The PhnB-like domain-containing protein from Actinomycetes poses a problem of nonpolar fit. The site is mostly helical surface, rich in alanine and larger hydrophobic side chains, with a methionine and a tryptophan contributed by neighboring strands. Such groups offer little hydrogen bonding, so a partner has to match their shape. The partner here is an 81-residue minibinder. All structures and binding effects described below are computed, and none has been tested at the bench.

The target sequence: MTIVRTCLWFDGGVDAAADFYTTLLPLSRVLSRMPYTEVPDSPGAPPADGGSLAVVLELGGAQYTLLNGGPAFPQSESASIELIVDSQAEVDRLWDTIVGHGGEESMCGWCKDRWGVSWQIVPQRLYDLIAESPRVAAAVTAEMFTQRRLDTARLEAAAEAARS

The starting binder: SKEALGKVIFEAFHFAFMFFMSMKKQGISNINKEDAKKLLRKSLDDLSKTPDFKEVFKGVTKEEVEEFIDLFADVLVKGLQ

Structure prediction before any mutation:
């Protein structure tokens, strides 16, 4: 059986990141931790407190490896974790949690966490509206381009204005 | 068909979004409408030749596709300002 994991390259902080990520969604847990004390001559600087070289976890049922590889491969927007949610309450919760825990916001529902990993927090309703008609799609897209955290009510209002 | 139209609209949205984000990151603060249309038309034309989408595009007219391009070019131009 083939096992699929996404490996994310970190410059330290993999234990703290794993603890944080596994609080975000149901079906999330740490599967294993590989401490430096079990991997002699490992790459990068060992943590002062004997922390992990790698952590394997589930996030919303998907598997990840957080690898403390050091500074060679910084995170970028070229990969992102897209969370498609069914309520504004979940948009707000996830956004406030990620950005408020040392992260930073970007545009159109994008943000970064404190380790530089990119996320997209997207209400399913956005995609439903985009599929409705050309005029609704254009209006909703124009509204989305003015937003950082996505606001479903404002997207709905833009859609309604375009229908009339 | 309505299903085909929705699929092509979604891809037009996706291309407009990708161009907007990329241009914003590069500090590009404007694009004229004709250049925006060229980018979107190229992207949709390339998509229409892929195995997954060539049958989908049979479900939309050339006029409908040009409407998408015109609308989303305006969105891109205004969004970058």

Binder helix 1 presents Ile9, Phe10, Phe13, Phe17, Phe20, Met21 and Lys24 to a surface running from target Pro134 and Tyr127 across to Met107, while its Lys25 forms a salt bridge with target Glu77. Binder helix 4 lays Glu67, Phe68, Leu71, Phe72 and Val75 along the target helix spanning Pro134 to Phe145. This design is the first running best, and each round mutates whichever design currently holds that place.

Round 1 is M21L, and with it the complex is predicted to form about as readily as before. Leucine touches the same target residues as methionine, Met107, Cys108 and Trp110, although binder Phe17 loses contact with Trp110. A branched hydrophobic side chain apparently serves as well here as a flexible thioether. The running best keeps Met21.

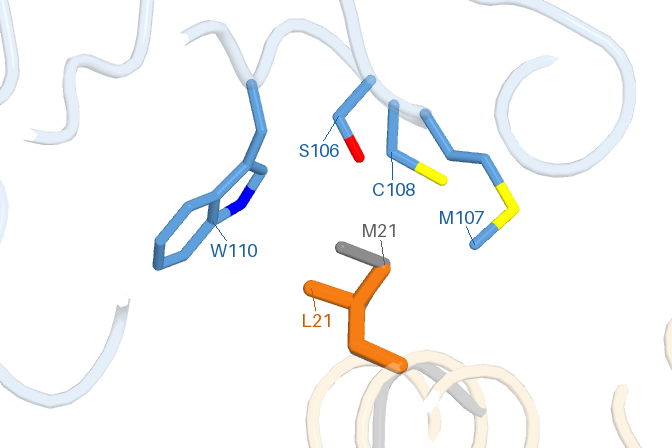
M21L beside target Ser106, Met107, Cys108 and Trp110, with the old side chain in gray, the new one in orange and the target's residues in blue. These views use one predicted model apiece and draw its polar contacts as dashes; the discussion ignores those that don't recur across predictions.

Round 2 sets I9L against the running best: stronger predicted binding. On helix 1, isoleucine rests against target Ile130, Ser133 and Pro134. Leucine keeps the latter two and trades Ile130 for Ala137, while binder Phe10 picks up the contact with Ile130. The side chains are isomers, so the gain probably comes from shape, with the branch moved one carbon farther from the backbone. I9L is carried forward.

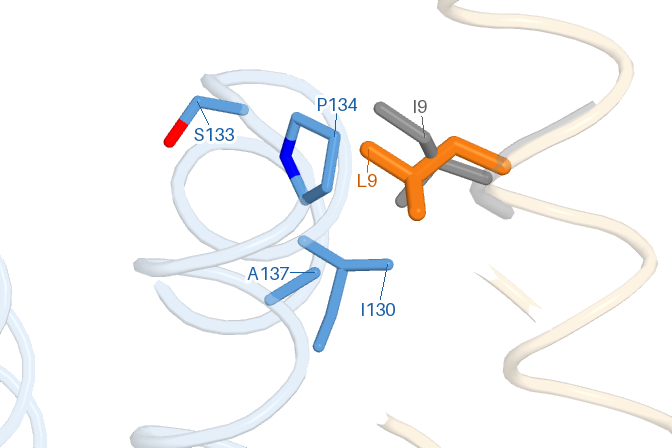
I9L with target Ile130, Ser133, Pro134 and Ala137.

Carrying K24Y/E67W in round 3, the binder is severely impaired in predicted binding relative to the running best. Beforehand, binder Lys24 lies against target Met107 and binder Glu67 against target Pro134, at opposite ends of the interface. With both charged residues turned into bulky aromatics, the binder cannot be placed reliably, so there are no new contacts to explain the loss or assign it to either mutation. Both are dropped.

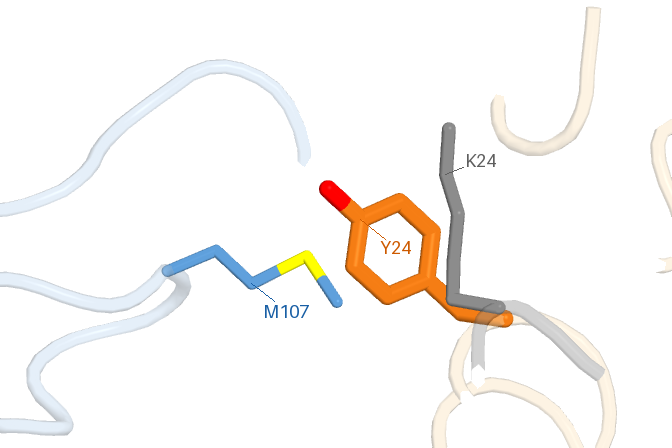
K24Y near target Met107, with the variant laid onto the earlier design's pose.

With L71I in round 4, the binder is expected to attach less firmly. Either isomer at this helix 4 position touches target Pro134 and Ala138, but binder Glu67, a turn away, loses its contact with Pro134. Branching next to the backbone may sit less comfortably in this helix and disturb the local fit. Leu71 stays.

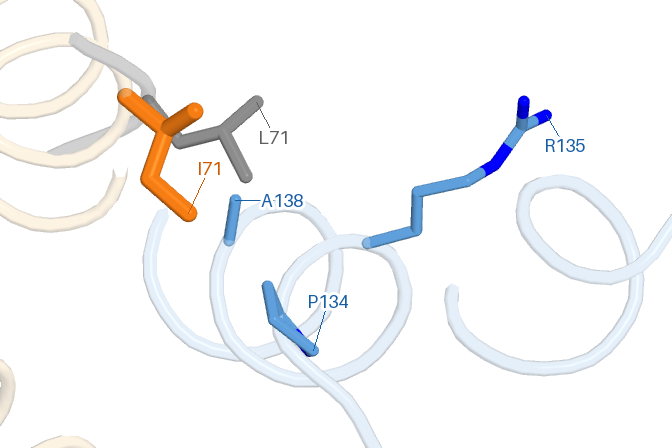
L71I with target Pro134, Arg135 and Ala138.

The round 5 variant, F13W, behaves in the model as a binder roughly equivalent to the running best. Tryptophan retains the phenylalanine's contacts with target Ile130, Thr141 and Met144, reaches Tyr127 and hydrogen bonds to Thr141. Binder Leu71 also gains target Arg135. Against that, binder Leu9, Phe10 and Phe68 lose target Ala137, Ile130 and Pro134, respectively. The larger ring seems to cost its neighbors about as much as it adds, and Phe13 is retained.

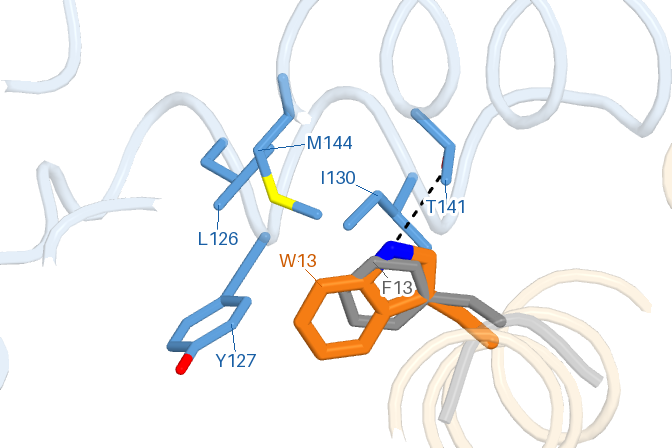
F13W among target Leu126, Tyr127, Ile130, Thr141 and Met144.

In round 6, F20L/L71P greatly weakens predicted binding. In the running best, binder Phe20 covers target Met107, Cys108 and Phe145, and binder Leu71 meets target Pro134 and Ala138. The variant yields no dependable bound arrangement. Proline is the natural suspect, since it lacks the backbone NH needed for hydrogen bonding within helix 4, but this pair does not separate the two effects. Neither mutation is kept.

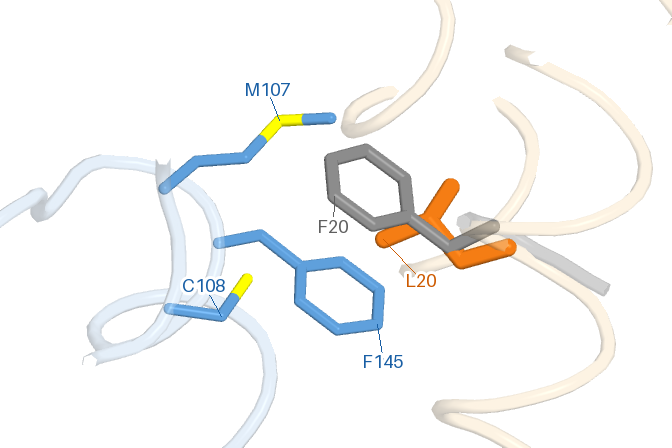
F20L near target Met107, Cys108 and Phe145, with the variant superimposed on the earlier design's pose.

If the binder takes on F10D/L71V, as in round 7, the complex is predicted to form far less readily. Binder Phe10 lies against target Tyr127 and Ile130, which aspartate only grazes, while valine at 71 still meets target Pro134 and Ala138. Elsewhere, binder Leu5 gains target Pro134, binder Phe13 gains target Tyr127, and binder Leu9 exchanges target Ala137 for Ala131. A carboxylate beside a nonpolar patch is plausibly costly, but valine shares the branching of the isoleucine in round 4, so both mutations may contribute. The running best stands.

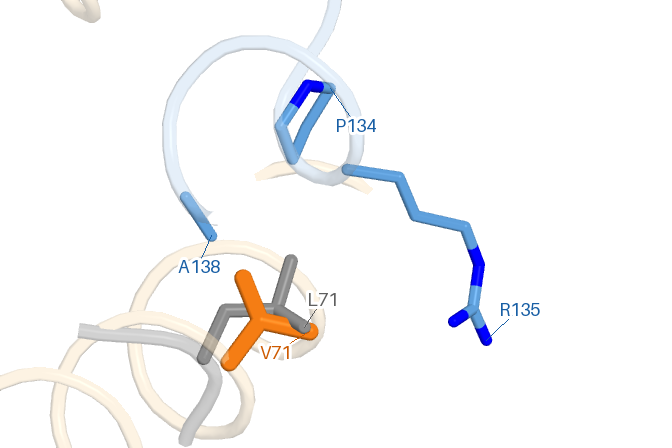
L71V with target Pro134, Arg135 and Ala138.

Round 8 compares F17I/F20A with the running best: much weaker computed binding. Binder Phe17 contacts target Cys108, Trp110, Met144 and Phe145, and binder Phe20, one turn along, covers target Met107, Cys108 and Phe145. Removing both rings at once may leave too little to fill this patch. The variant's placement is too uncertain to check that idea, and it is set aside.

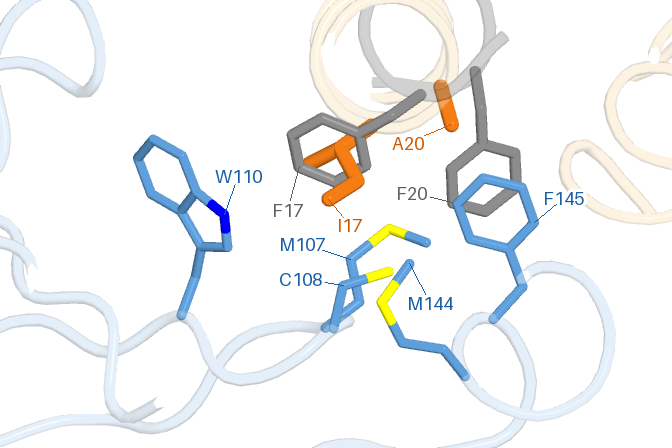
F17I/F20A with target Met107, Cys108, Trp110, Met144 and Phe145.

Carrying F20V/F68I in round 9, the binder is greatly improved in predicted binding over the running best. Valine at 20 keeps target Phe145 but gives up Met107 and Cys108, and isoleucine at 68 touches target Pro134 as the phenylalanine did. Binder Leu5, Phe13 and Leu71 gain target Pro134, Tyr127 and Arg135, respectively, while binder Phe17 loses target Met144. The new contacts lie away from the mutated side chains, suggesting that the helices settle differently on the target. Both mutations are carried forward, though this round alone cannot divide the credit.

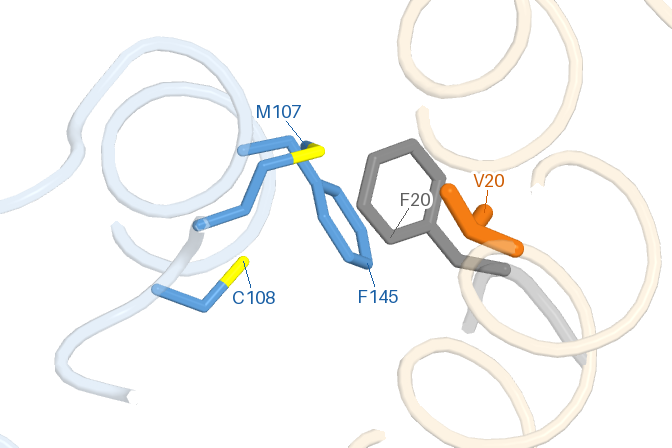
F20V with target Met107, Cys108 and Phe145.

With the reversion V20F in round 10, the binder is expected to attach with about equal firmness. The ring recovers target Met107 and Cys108 alongside Phe145, binder Phe17 gains target Met144 and Phe145, and binder Leu9 loses target Ala137. This variant differs from the round 2 design only by F68I, which points to that mutation as the main source of the previous gain. Its unchanged contact with target Pro134 does not tell us why. Val20 stays.

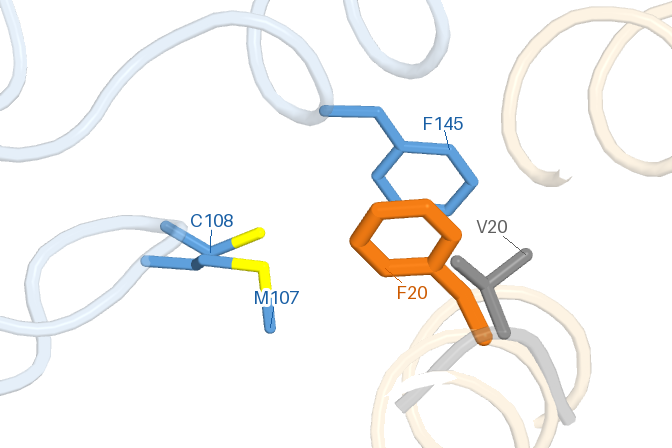
V20F with target Met107, Cys108 and Phe145.

Variant F10I, in round 11, is modeled as a binder on a par with the running best. Isoleucine touches target Tyr127, Ile130 and Ala131 just as phenylalanine does, and binder Leu9 gains target Ile130. Position 10 therefore seems to need no aromatic ring, provided it offers nonpolar bulk. The running best keeps Phe10.

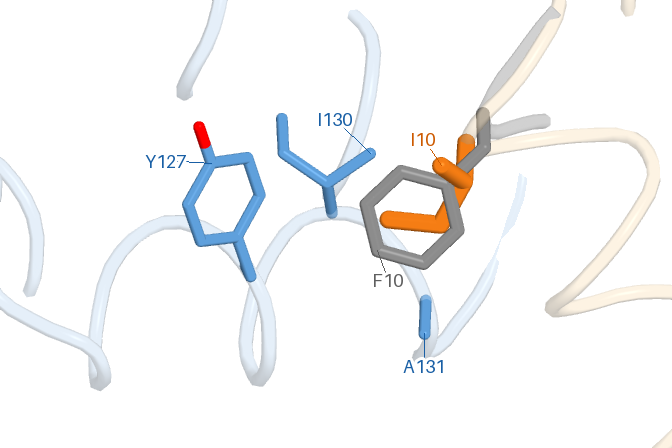
F10I with target Tyr127, Ile130 and Ala131.

In round 12, V20F/N32S leaves predicted binding essentially as it is. Phenylalanine again adds target Met107 and Cys108, with the same shifts at binder Phe17 and Leu9 as in round 10, and this time binder Phe10 also loses target Ile130. Binder residue 32 lies in a loop and makes no consistent contact with the target as asparagine or serine, which fits its apparent indifference. Neither mutation is adopted.

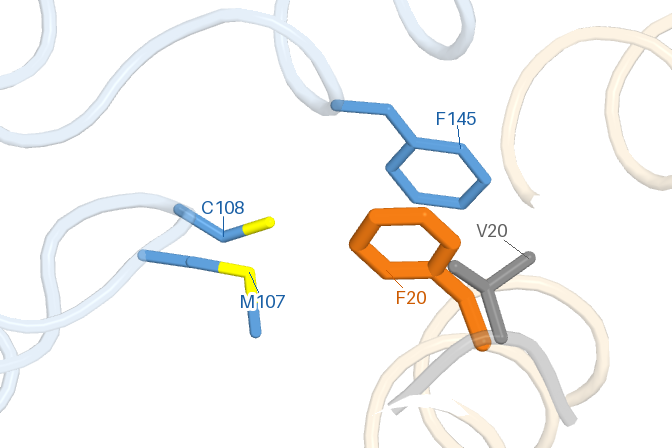
V20F beside target Met107, Cys108 and Phe145.

If the binder undergoes F13S, in round 13, the complex is predicted to form less readily. Phenylalanine spans target Tyr127, Ile130, Thr141 and Met144, whereas serine packs against only Ile130 and hydrogen bonds to Thr141. Binder Phe17 gains target Met144, but binder Phe10 loses target Ile130. The hydrogen bond apparently cannot repay the loss of so much nonpolar surface in the middle of the interface. Phe13 remains.

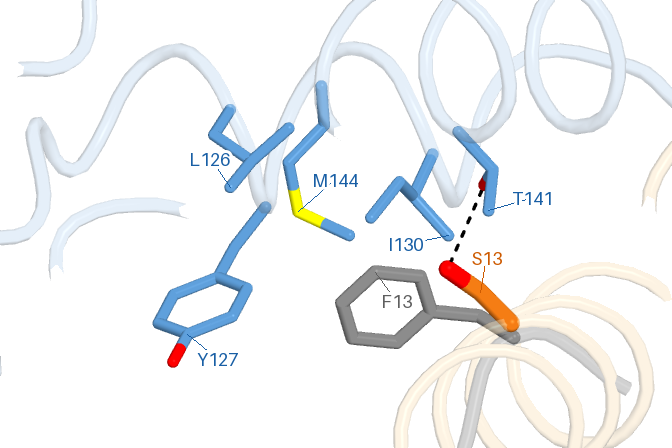
F13S among target Leu126, Tyr127, Ile130, Thr141 and Met144.

Round 14 puts F17T against the running best: about equivalent in predicted binding. Threonine gives up the ring's contacts with target Cys108 and Trp110 and touches Met144 instead, while binder Met21 takes over the contact with target Trp110. That compensation may be why the smaller residue is tolerated, and it cautions against blaming round 8 on the loss of binder Phe17 alone. The mutation is not taken up.

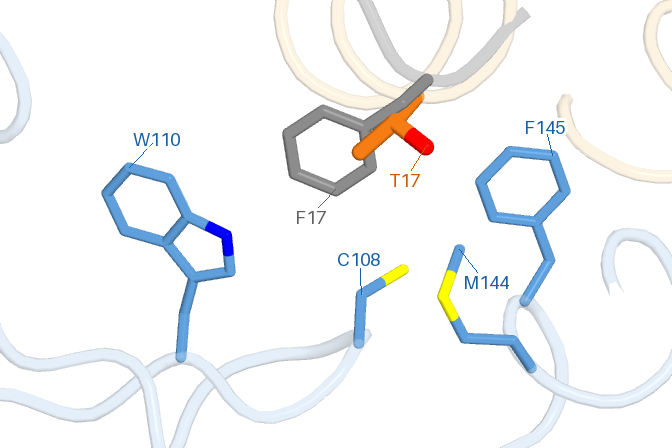
F17T with target Cys108, Trp110, Met144 and Phe145.

Carrying K25H in round 15, the binder is practically unchanged in predicted binding. Although binder Lys25 pairs with target Glu77 in the starting design, it has no persistent target contact in the running best, and neither does histidine. There seems to be little here to lose, and Lys25 is kept.

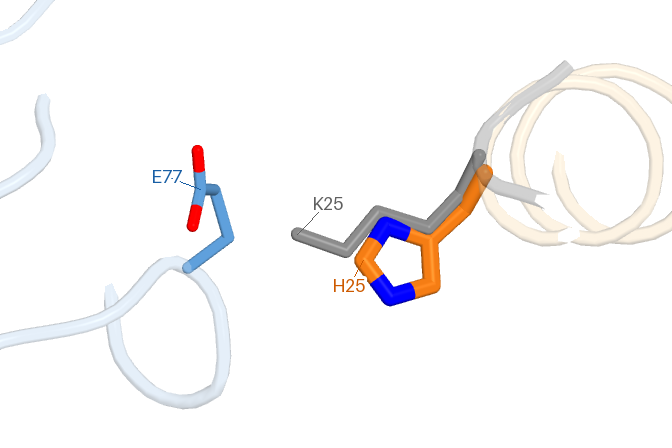
K25H with target Glu77.

The best design of the series is the round 9 variant, which carries I9L/F20V/F68I and has a confidently modeled interface. It is predicted to bind far better than the start.

Its sequence: SKEALGKVLFEAFHFAFMFVMSMKKQGISNINKEDAKKLLRKSLDDLSKTPDFKEVFKGVTKEEVEEIIDLFADVLVKGLQ

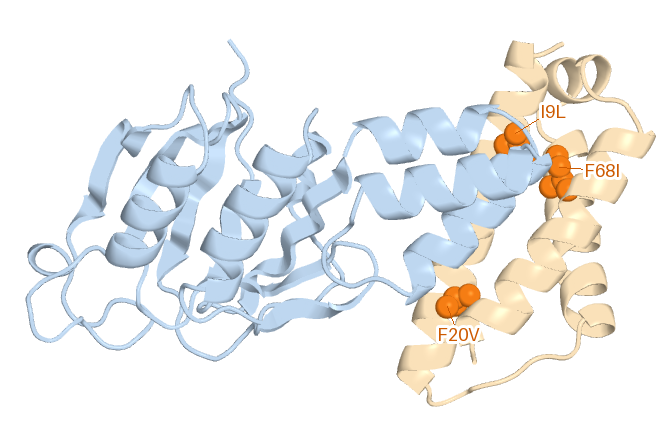
The whole final complex, with the target in pale blue, the binder in pale orange and the side chains changed by I9L/F20V/F68I as orange spheres.

For this target, the predictions favor a hydrophobic face built from two helices, with side-chain shape mattering particularly around target Pro134. There they prefer leucine to isoleucine at binder positions 9 and 71, and isoleucine to phenylalanine at 68. Binder position 13 wants a large aromatic, phenylalanine or tryptophan, spanning target Ile130, Thr141 and Met144, while position 10 accepts phenylalanine or isoleucine against target Tyr127. Binder Phe72 and Val75 cover the target helix from Ala137 to Phe145, though neither is varied in this series. Toward target Met107 and Trp110 there is more freedom, with binder positions 17, 20, 21 and 25 each tolerating a single substitution.

The predictions argue against trading the ring at binder position 13 for a small polar group, even one that makes a hydrogen bond. On the less direct evidence of paired mutations, they also discourage a carboxylate at 10, proline or valine at 71, shrinking 17 and 20 together to isoleucine and alanine, and placing bulky aromatics at both 24 and 67.